The binder covered a surface of a DUF4468 domain-containing protein from Flavobacterium where strands, loops and a little helix brought aromatic side chains together with polar and charged ones. All structures and binding effects described here were predicted by computer, and none was measured.

Target sequence: MQKVFSLLCFFIIFTGHAQAPVLELTPKGFDAVEGTIPTTANEKLIELSKMWAAETNLRIKGYDASNVTSNSMVISAFKKNAFFLRNKGETFNYNIAYSMKLSFHGNYYSLHFVVNDIYTANDVIVKYKLPDYFDNDGDLKDGYDTLKPSLERSVNEIVRSYHNFLVNYR

Starting binder, a 76-residue minibinder: GLEALAAELARLQAGDPDDRENIRQQIKVIKQMLEILAKQYEQAKADGNEKAADDAFRRRHDLHQKLVIAMRKLAQ

The two are predicted to dock like this:
């Protein structure tokens, strides 16, 4: 009984450091999330975050790292084909400009993923925003069923890539 | 107005689908309609008129998709 308990505690502690947070799209966008990481000086976390942003966006013009303090920063970038919608048998892809607002606390970070702008596939900015796709009950309006799963997939791929970079870079 | 532009767009869409000048005129009319609908959307939101805001949103969304199709045809 004690040997099983000790082994279980060891596994629980070890696995808790490896999991990326999962983001869910709501009518108000994405809520801030926290990612648990091995204890790392905040100065190093800022450096690693800048390295990740540069490596992830090598082919994308216009990524930016801004508002850097001793324990926070903002990464702004562009994601092609971030989500898609279907209309009358045709698939329409959309691009986004986004920000990752980060704060660092040694053994965890807080991340707020913000979609700033939406563009059509031919990079025409649209004036409507993510809340426009949801009704008053918080459900997607008819005809936009693929928005939530496809955008969540893209955002969670970005966040998982970031998290894994912080955890695995040594 | 918006109804006159919608009638013009319907007329152009009934024309020759391979006429590049026809496609350019469709793009021009779509862009004009989008500007009007953006104002209608903002006014509806300011008035708390959710049905009108939703109608304007759906029309703008459809027109942006038509714009993608038209611009893609010109790129051929």
């Amino acid at each position: 009984m004690q040997k099983v308990f000790s082994l279980l505690c060891f596994f629980i502690i070890f696995t808790g450091h490896a999991q990326a947070p999962v983001l869910e799209l709501t009518p108000k966008g994405f809520d801030a999330v926290e990612g648990t990481i091995p204890t790392t000086a905040n100065e190093k976390l800022i450096e690693l975050s800048k390295m990740w942003a540069a490596e992830t966006n090598l082919r994308i013009k216009g990524y930016d790292a801004s508002n850097v303090t001793s324990n926070s920063m903002v990464i702004s970038a562009f994601k092609k084909n971030a989500f898609f919608l279907r209309n009358k048998g045709e698939t329409f892809n959309y691009n986004i400009a986004y920000s990752m607002k980060l704060s660092f606390h040694g053994n965890y970070y807080s991340l707020h993923f913000v979609v700033n702008d939406i563009y059509t596939a031919n990079d025409v900015i649209v004036k409507y925003k993510l809340p426009d796709y949801f009704d008053n009950d918080g459900d997607l309006k008819d005809g936009y069923d693929t928005l939530k799963p496809s955008l969540e997939r893209s955002v969670n791929e970005i966040v998982r890539s970031y998290h894994n970079f912080l955890v695995n870079y040594r | 107005g918006l109804e006159a532009l919608a009638a013009e767009l319907a007329r152009l869409q009934a024309g020759d689908p391979d006429d590049r000048e026809n496609i350019r005129q469709q793009i021009k009319v779509i862009k004009q309609m989008l500007e009007i609908l953006a104002k209608q959307y903002e006014q509806a939101k300011a008035d708390g008129n959710e049905k009108a805001a939703d109608d304007a949103f759906r029309r703008r969304h459809d027109l942006h998709q038509k714009l993608v199709i038209a611009m893609r045809k010109l790129a051929q």

The binder met the target mainly through its third helix, which held every swapped position. Toward one end, binder F57 and H61 lay against the target's Y128, Y133 and Y144. Further along, binder Q65, V68 and I69 met the strand residues N87, E90, F92, Y94 and T120. Each design was made from, and compared with, the best design so far, called the reference, which was initially the starting binder.

## Design 1: I69->M/M71->Q

With I69->M/M71->Q, the binder was predicted to bind about as strongly as the reference. M69 rested on target E90 and F92 just as isoleucine had. Q71 exchanged methionine's packing against target N122 and V124 for a hydrogen bond to N122, and binder R72 lost its salt bridge to E90. Gains and losses may have cancelled, and the reference was retained.

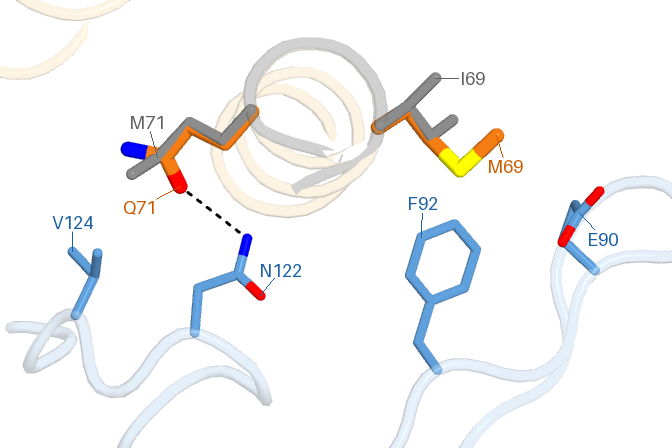
I69->M/M71->Q beside target E90, F92, N122 and V124, with old side chains in gray, new ones in orange and target residues in blue. In every panel, a dashed line is a polar contact in that particular model; the text counts only contacts that most of the models share.

## Design 2: L67->F

For the L67->F variant, the predicted strength of binding fell. Leucine had only grazed target V124, and the larger ring merely brushed N122 and V124. The extra bulk found no real packing against this loop, although the contacts did not explain why it did harm.

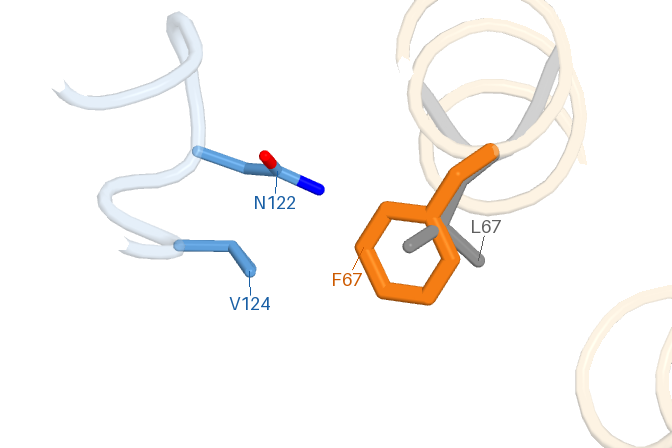
L67->F near target N122 and V124.

## Design 3: E50->D/V68->I

The calculation placed E50->D/V68->I far below the reference. D50 kept the hydrogen bond to target N136, and I68 added target F92 to its contact with T120, while binder M71 came away from N122. A longer branched side chain may have crowded the strands, but these modest changes hardly accounted for so large a drop, and neither swap was tested alone.

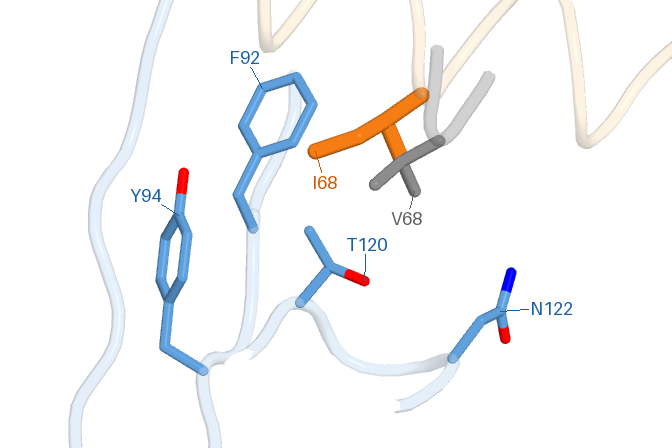
V68->I among target F92, Y94, T120 and N122.

## Design 4: R60->P

Under R60->P, predicted binding was worse. Arginine had been in marginal contact with target K127 and Y128, whereas proline packed against Y128. The binder's second helix also gained contacts with both residues. However, binder D54 lost its packing and salt bridge with target K141, and binder H61 left Y128. Proline lacks a backbone amide hydrogen and may have distorted the helix, offsetting the new packing.

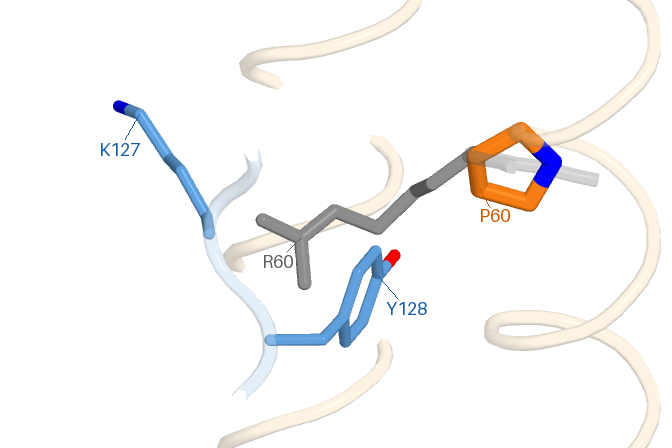
R60->P next to target K127 and Y128.

## Design 5: Q65->D

Carrying Q65->D, the binder was expected to bind much like the reference, which stayed in place. Aspartate preserved the hydrogen bonds to target N87 and Y94 and the contact with F92, giving up only packing on N87. Binder H61, H64 and V68 picked up contacts nearby. The hydrogen bonds therefore seemed to matter more here than side-chain length or charge.

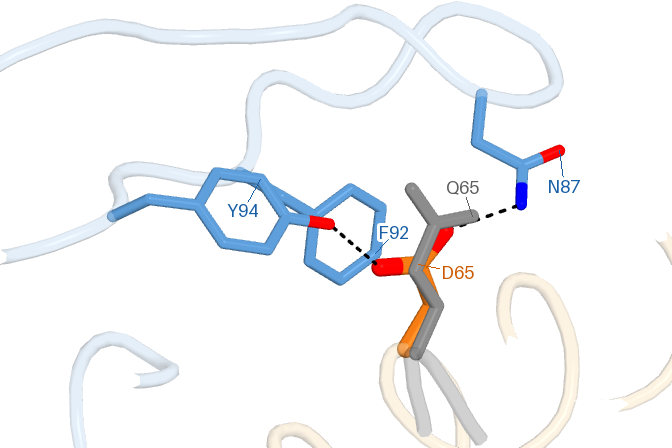
Q65->D with target N87, F92 and Y94.

## Design 6: I69->S

The I69->S binder was predicted to bind more weakly than the reference. Serine formed a hydrogen bond to target E90 but surrendered isoleucine's packing on E90 and F92. Binder H64 and V68 gained contacts, while D54 lost packing on target K141. An exposed hydrogen bond, which competes with water, was probably a poor substitute for covering an aromatic ring.

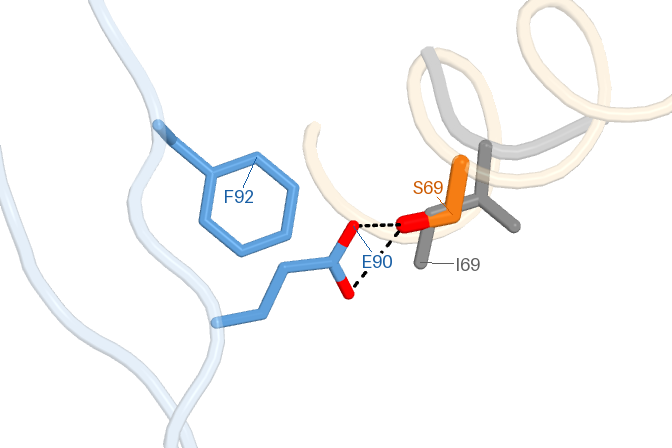
I69->S facing target E90 and F92.

## Design 7: D62->E/R72->V

For D62->E/R72->V, the modelled strength of binding declined. Aspartate had scarcely reached target N87, but the longer glutamate hydrogen-bonded to it and formed a salt bridge with target K88. Valine abolished the salt bridge from position 72 to target E90 and only skimmed N122, on which binder M71 no longer packed. The losses apparently outweighed the gains, though the two swaps could not be judged separately.

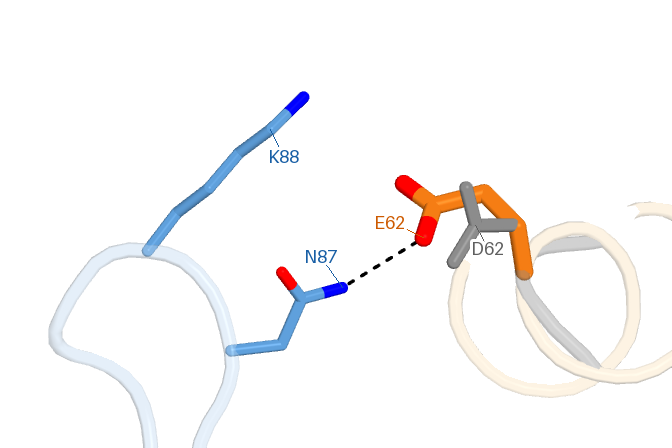
D62->E beside target N87 and K88.

## Design 8: R58->K/H61->F

Modelling put R58->K/H61->F far beneath the reference, and no reliable bound arrangement emerged. R58 had hydrogen-bonded to the backbone of target D142. H61 had sat among target Y128, Y133 and Y144, with a hydrogen bond to Y133. Phenylalanine is larger and cannot form that bond, so it may have fitted poorly among the tyrosines, but the lysine could also have contributed.

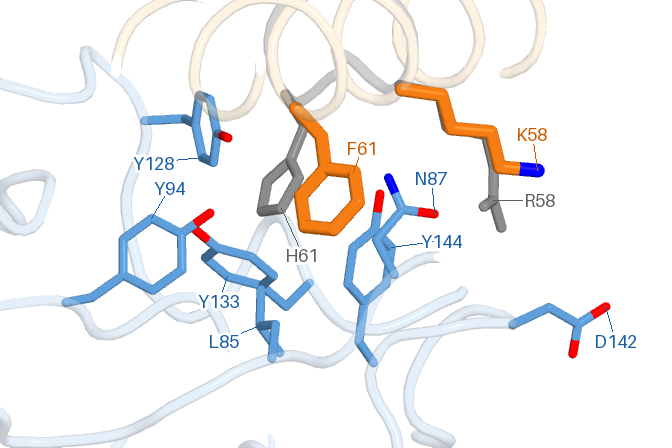
R58->K/H61->F with target L85, N87, Y94, Y128, Y133, D142 and Y144.

## Design 9: I69->A/M71->E

Under I69->A/M71->E, computed binding was poorer. Alanine was too short to do more than graze target E90 and F92, while E71 replaced packing on target N122 and V124 with a hydrogen bond to N122. Binder R58 took over packing on target K141 from D54, and binder V68 reached F92. The result agreed with design 6 in suggesting that position 69 needed nonpolar bulk, although the new charge at 71 may have shared the cost.

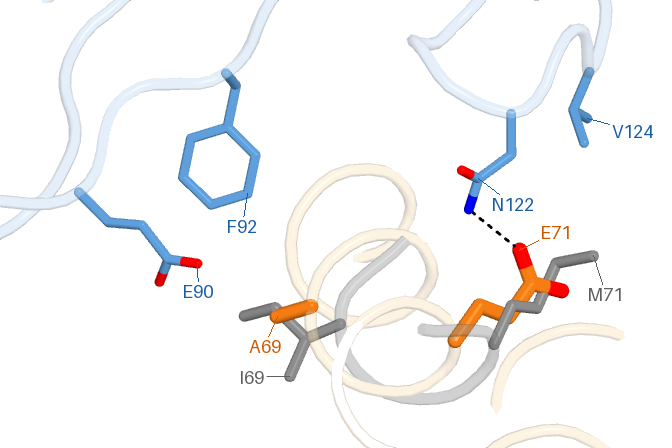
I69->A/M71->E near target E90, F92, N122 and V124.

## Design 10: H64->S

Carrying H64->S, the binder was predicted to be weaker than the reference. The histidine ring had packed on target V126, whereas serine made only glancing contact with T120, V126 and Y128. New contacts from binder R60 to target K127 and from binder V68 to F92 did not compensate, which suggested that this spot needed a side chain with more reach.

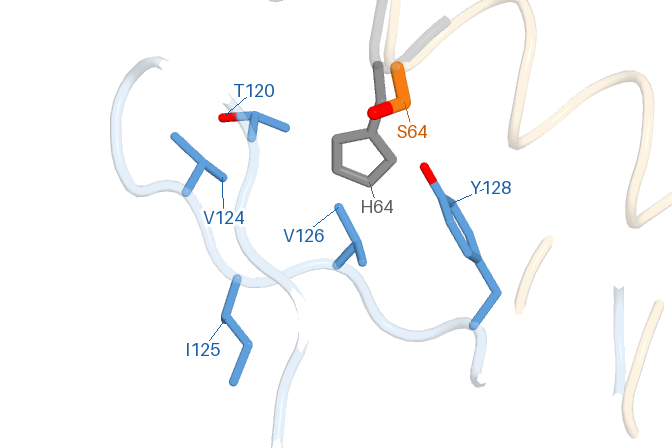
H64->S over target T120, V124, I125, V126 and Y128.

## Design 11: R58->K/H64->T

With R58->K/H64->T, predicted binding was weaker than that of the reference. Lysine lost the hydrogen bond to the target's D142 backbone and only brushed Y144. Threonine, like serine, fell short of packing on target V126, and binder M71 slipped off N122. Either swap could have been costly. Since a bound arrangement survived here with K58, the phenylalanine became the likelier cause of the larger drop in design 8.

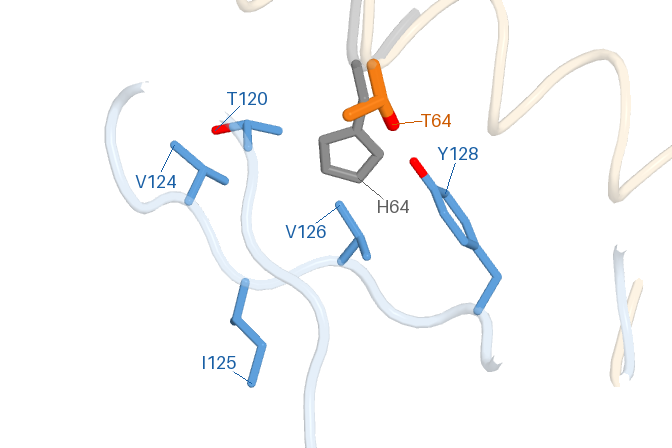
H64->T over target T120, V124, I125, V126 and Y128.

## Design 12: F57->S/Q65->W

For F57->S/Q65->W, the predicted strength of binding dropped steeply, and the binder could not be placed with confidence. F57 had packed against target Y128, D132, Y133 and Y144, a surface that serine could hardly cover. Tryptophan put a bulky ring where Q65 had hydrogen-bonded to target N87 and Y94. A cavity at one site, crowding at the other, or both could have been responsible.

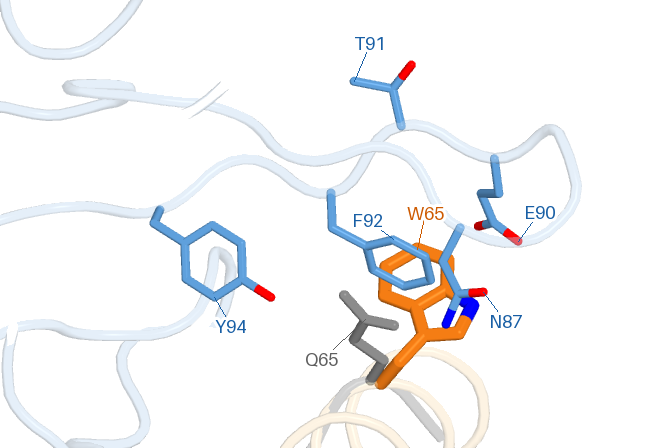
Q65->W, laid onto the reference's pose, with target N87, E90, T91, F92 and Y94.

## Design 13: H61->V/M71->Q

The prediction placed H61->V/M71->Q above the reference. Valine gave up the hydrogen bond to target Y133 but still packed against Y128, Y133 and Y144, while Q71 again hydrogen-bonded to N122 in place of methionine's packing. Binder R60 now packed on target Y128, and binder H64 on T120 and Y128.

A compact nonpolar residue may have let the helix settle closer to the tyrosines. Q71 had brought no net gain in design 1, which hinted at valine as the cause, but neither swap was isolated. Both were carried forward in the new reference.

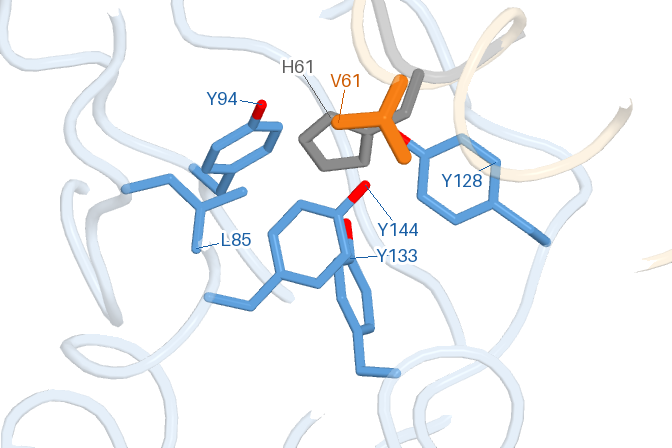
H61->V among target L85, Y94, Y128, Y133 and Y144.

## Design 14: R58->F

Under R58->F, predicted binding was much worse, with no dependable placement on the target. Arginine had donated a hydrogen bond to the backbone of target D142. Phenylalanine could not do so, and its rigid, nonpolar ring probably suited this charged edge beside target K141 less well than a flexible, polar side chain.

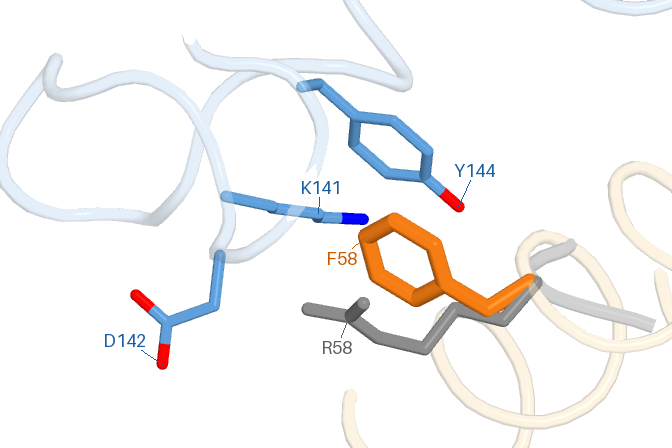
R58->F, laid onto the reference's pose, near target K141, D142 and Y144.

## Design 15: R58->F/V61->W

Carrying R58->F/V61->W, the binder was expected to be far weaker than the reference, and its position was again uncertain. Tryptophan was plausibly too large for the space valine had filled among target Y128, Y133 and Y144. Because F58 alone had caused a large drop, the design showed only that W61 did not rescue it.

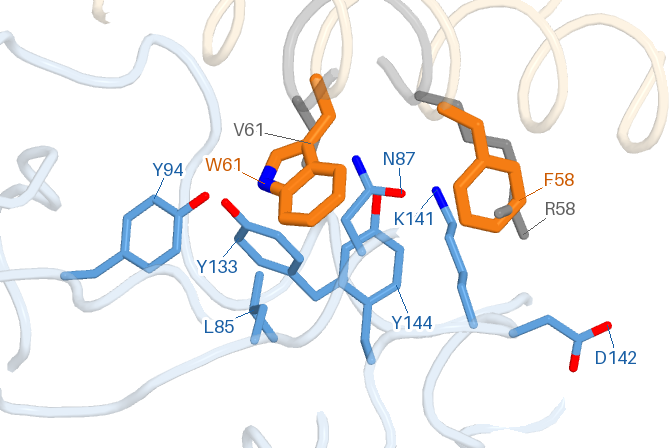
R58->F/V61->W with target L85, N87, Y94, Y133, K141, D142 and Y144.

## Design 16: F57->K

The F57->K binder was predicted to bind far more weakly than the reference, and no trustworthy complex was obtained. In the reference, the ring had packed against target Y128, D132, Y133, K141 and Y144. Lysine offered a thin chain and a charge that is costly to bury, even near an aspartate. This single swap pointed to F57 as an anchor, consistent with design 12.

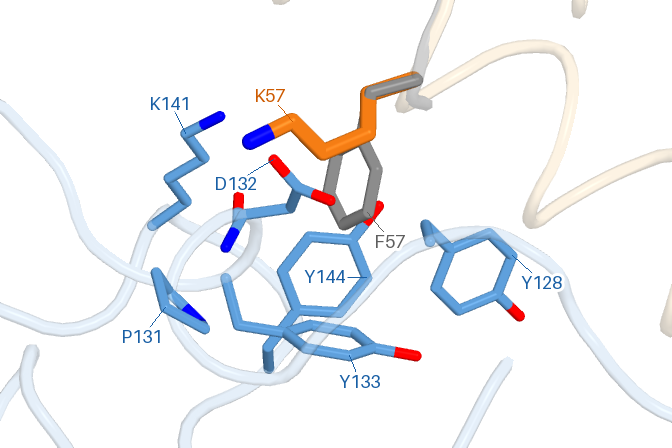
F57->K, laid onto the reference's pose, among target Y128, P131, D132, Y133, K141 and Y144.

## Design 17: H64->S

For H64->S, now made alongside V61 and Q71, the computed strength of binding decreased. Histidine had packed on target T120, V126 and Y128 in this reference, and serine scarcely reached any of them. Binder R60 gained contact with target K127, as in design 10. The same outcome in two backgrounds supported a packing role for the ring.

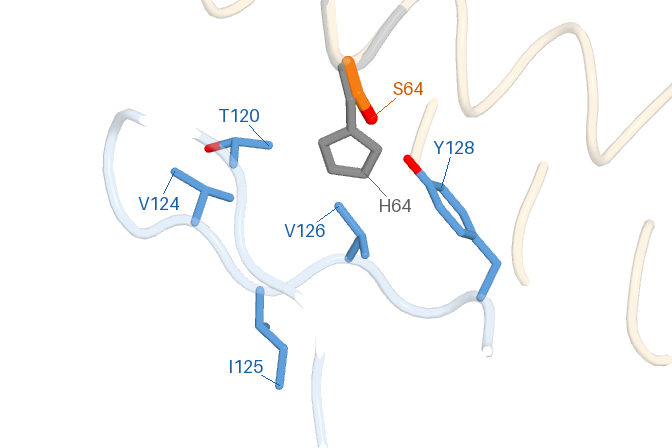
H64->S with target T120, V124, I125, V126 and Y128.

## Design 18: R60->M

Modelling ranked R60->M above the reference. Methionine kept the packing on target Y128, and the binder's second helix became more involved, with A38 packing on target K127 and Y41 on Y128 and D132. Binder D54 lost packing on target K141, binder H64 left Y128, and binder R58 lost its hydrogen bond to D142, so that bond was evidently not indispensable.

Removing a positive charge near target K127 may have helped the second helix approach. Proline had drawn similar contacts in design 4, but methionine is far better suited to a helix. The swap was kept.

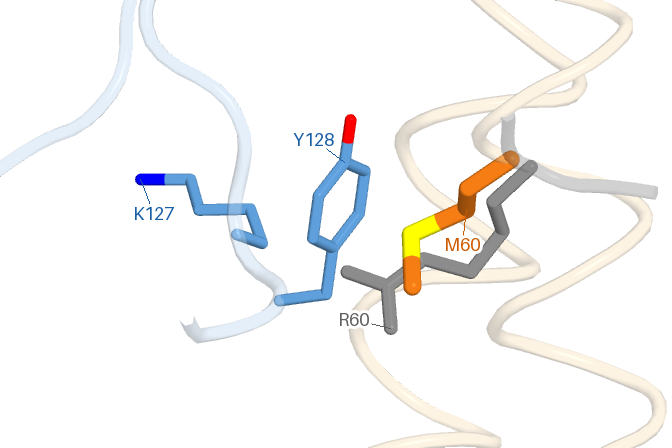
R60->M next to target K127 and Y128.

## What the target favored

The best design overall carried R60->M/H61->V/M71->Q and was predicted to bind far better than the starting binder, with a confidently modelled interface.

Final sequence: GLEALAAELARLQAGDPDDRENIRQQIKVIKQMLEILAKQYEQAKADGNEKAADDAFRRMVDLHQKLVIAQRKLAQ

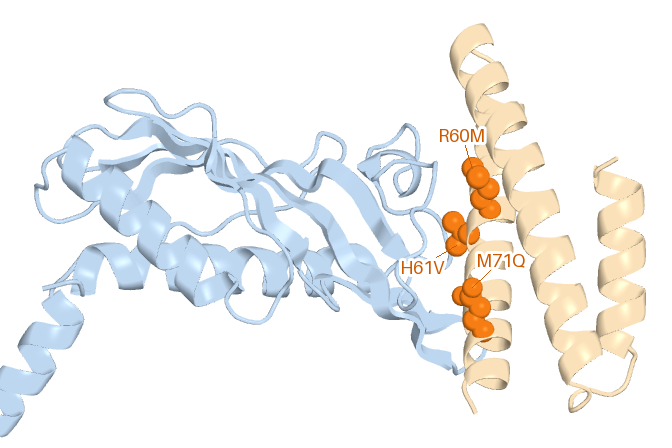
The whole final complex, with the target in pale blue, the binder in pale orange and the side chains that differ from the start as orange spheres.

The predictions favored nonpolar packing against the target's Y128, Y133 and Y144, supplied by an aromatic ring at binder position 57, an uncharged, helix-compatible methionine at 60 and probably a compact residue such as valine at 61. Further along, they favored histidine over smaller residues at 64, covering target T120 and V126, and a sizeable nonpolar residue at 69, against target F92. Glutamine or aspartate served at 65, where both could hydrogen-bond to target N87 and Y94.

Polar contacts framed this core. Binder Y41 and K45 engaged target D132, E50 engaged N136, D54 paired with K141, and Q71 bonded to N122. Arginine remained the best-supported choice at 58.

The predictions argued against lysine at 57, phenylalanine at 58 or 67, proline at 60, and short side chains at 64 or 69. Large aromatics at 61 or 65 and isoleucine at 68 appeared only in paired swaps that fared very poorly, and so warranted caution.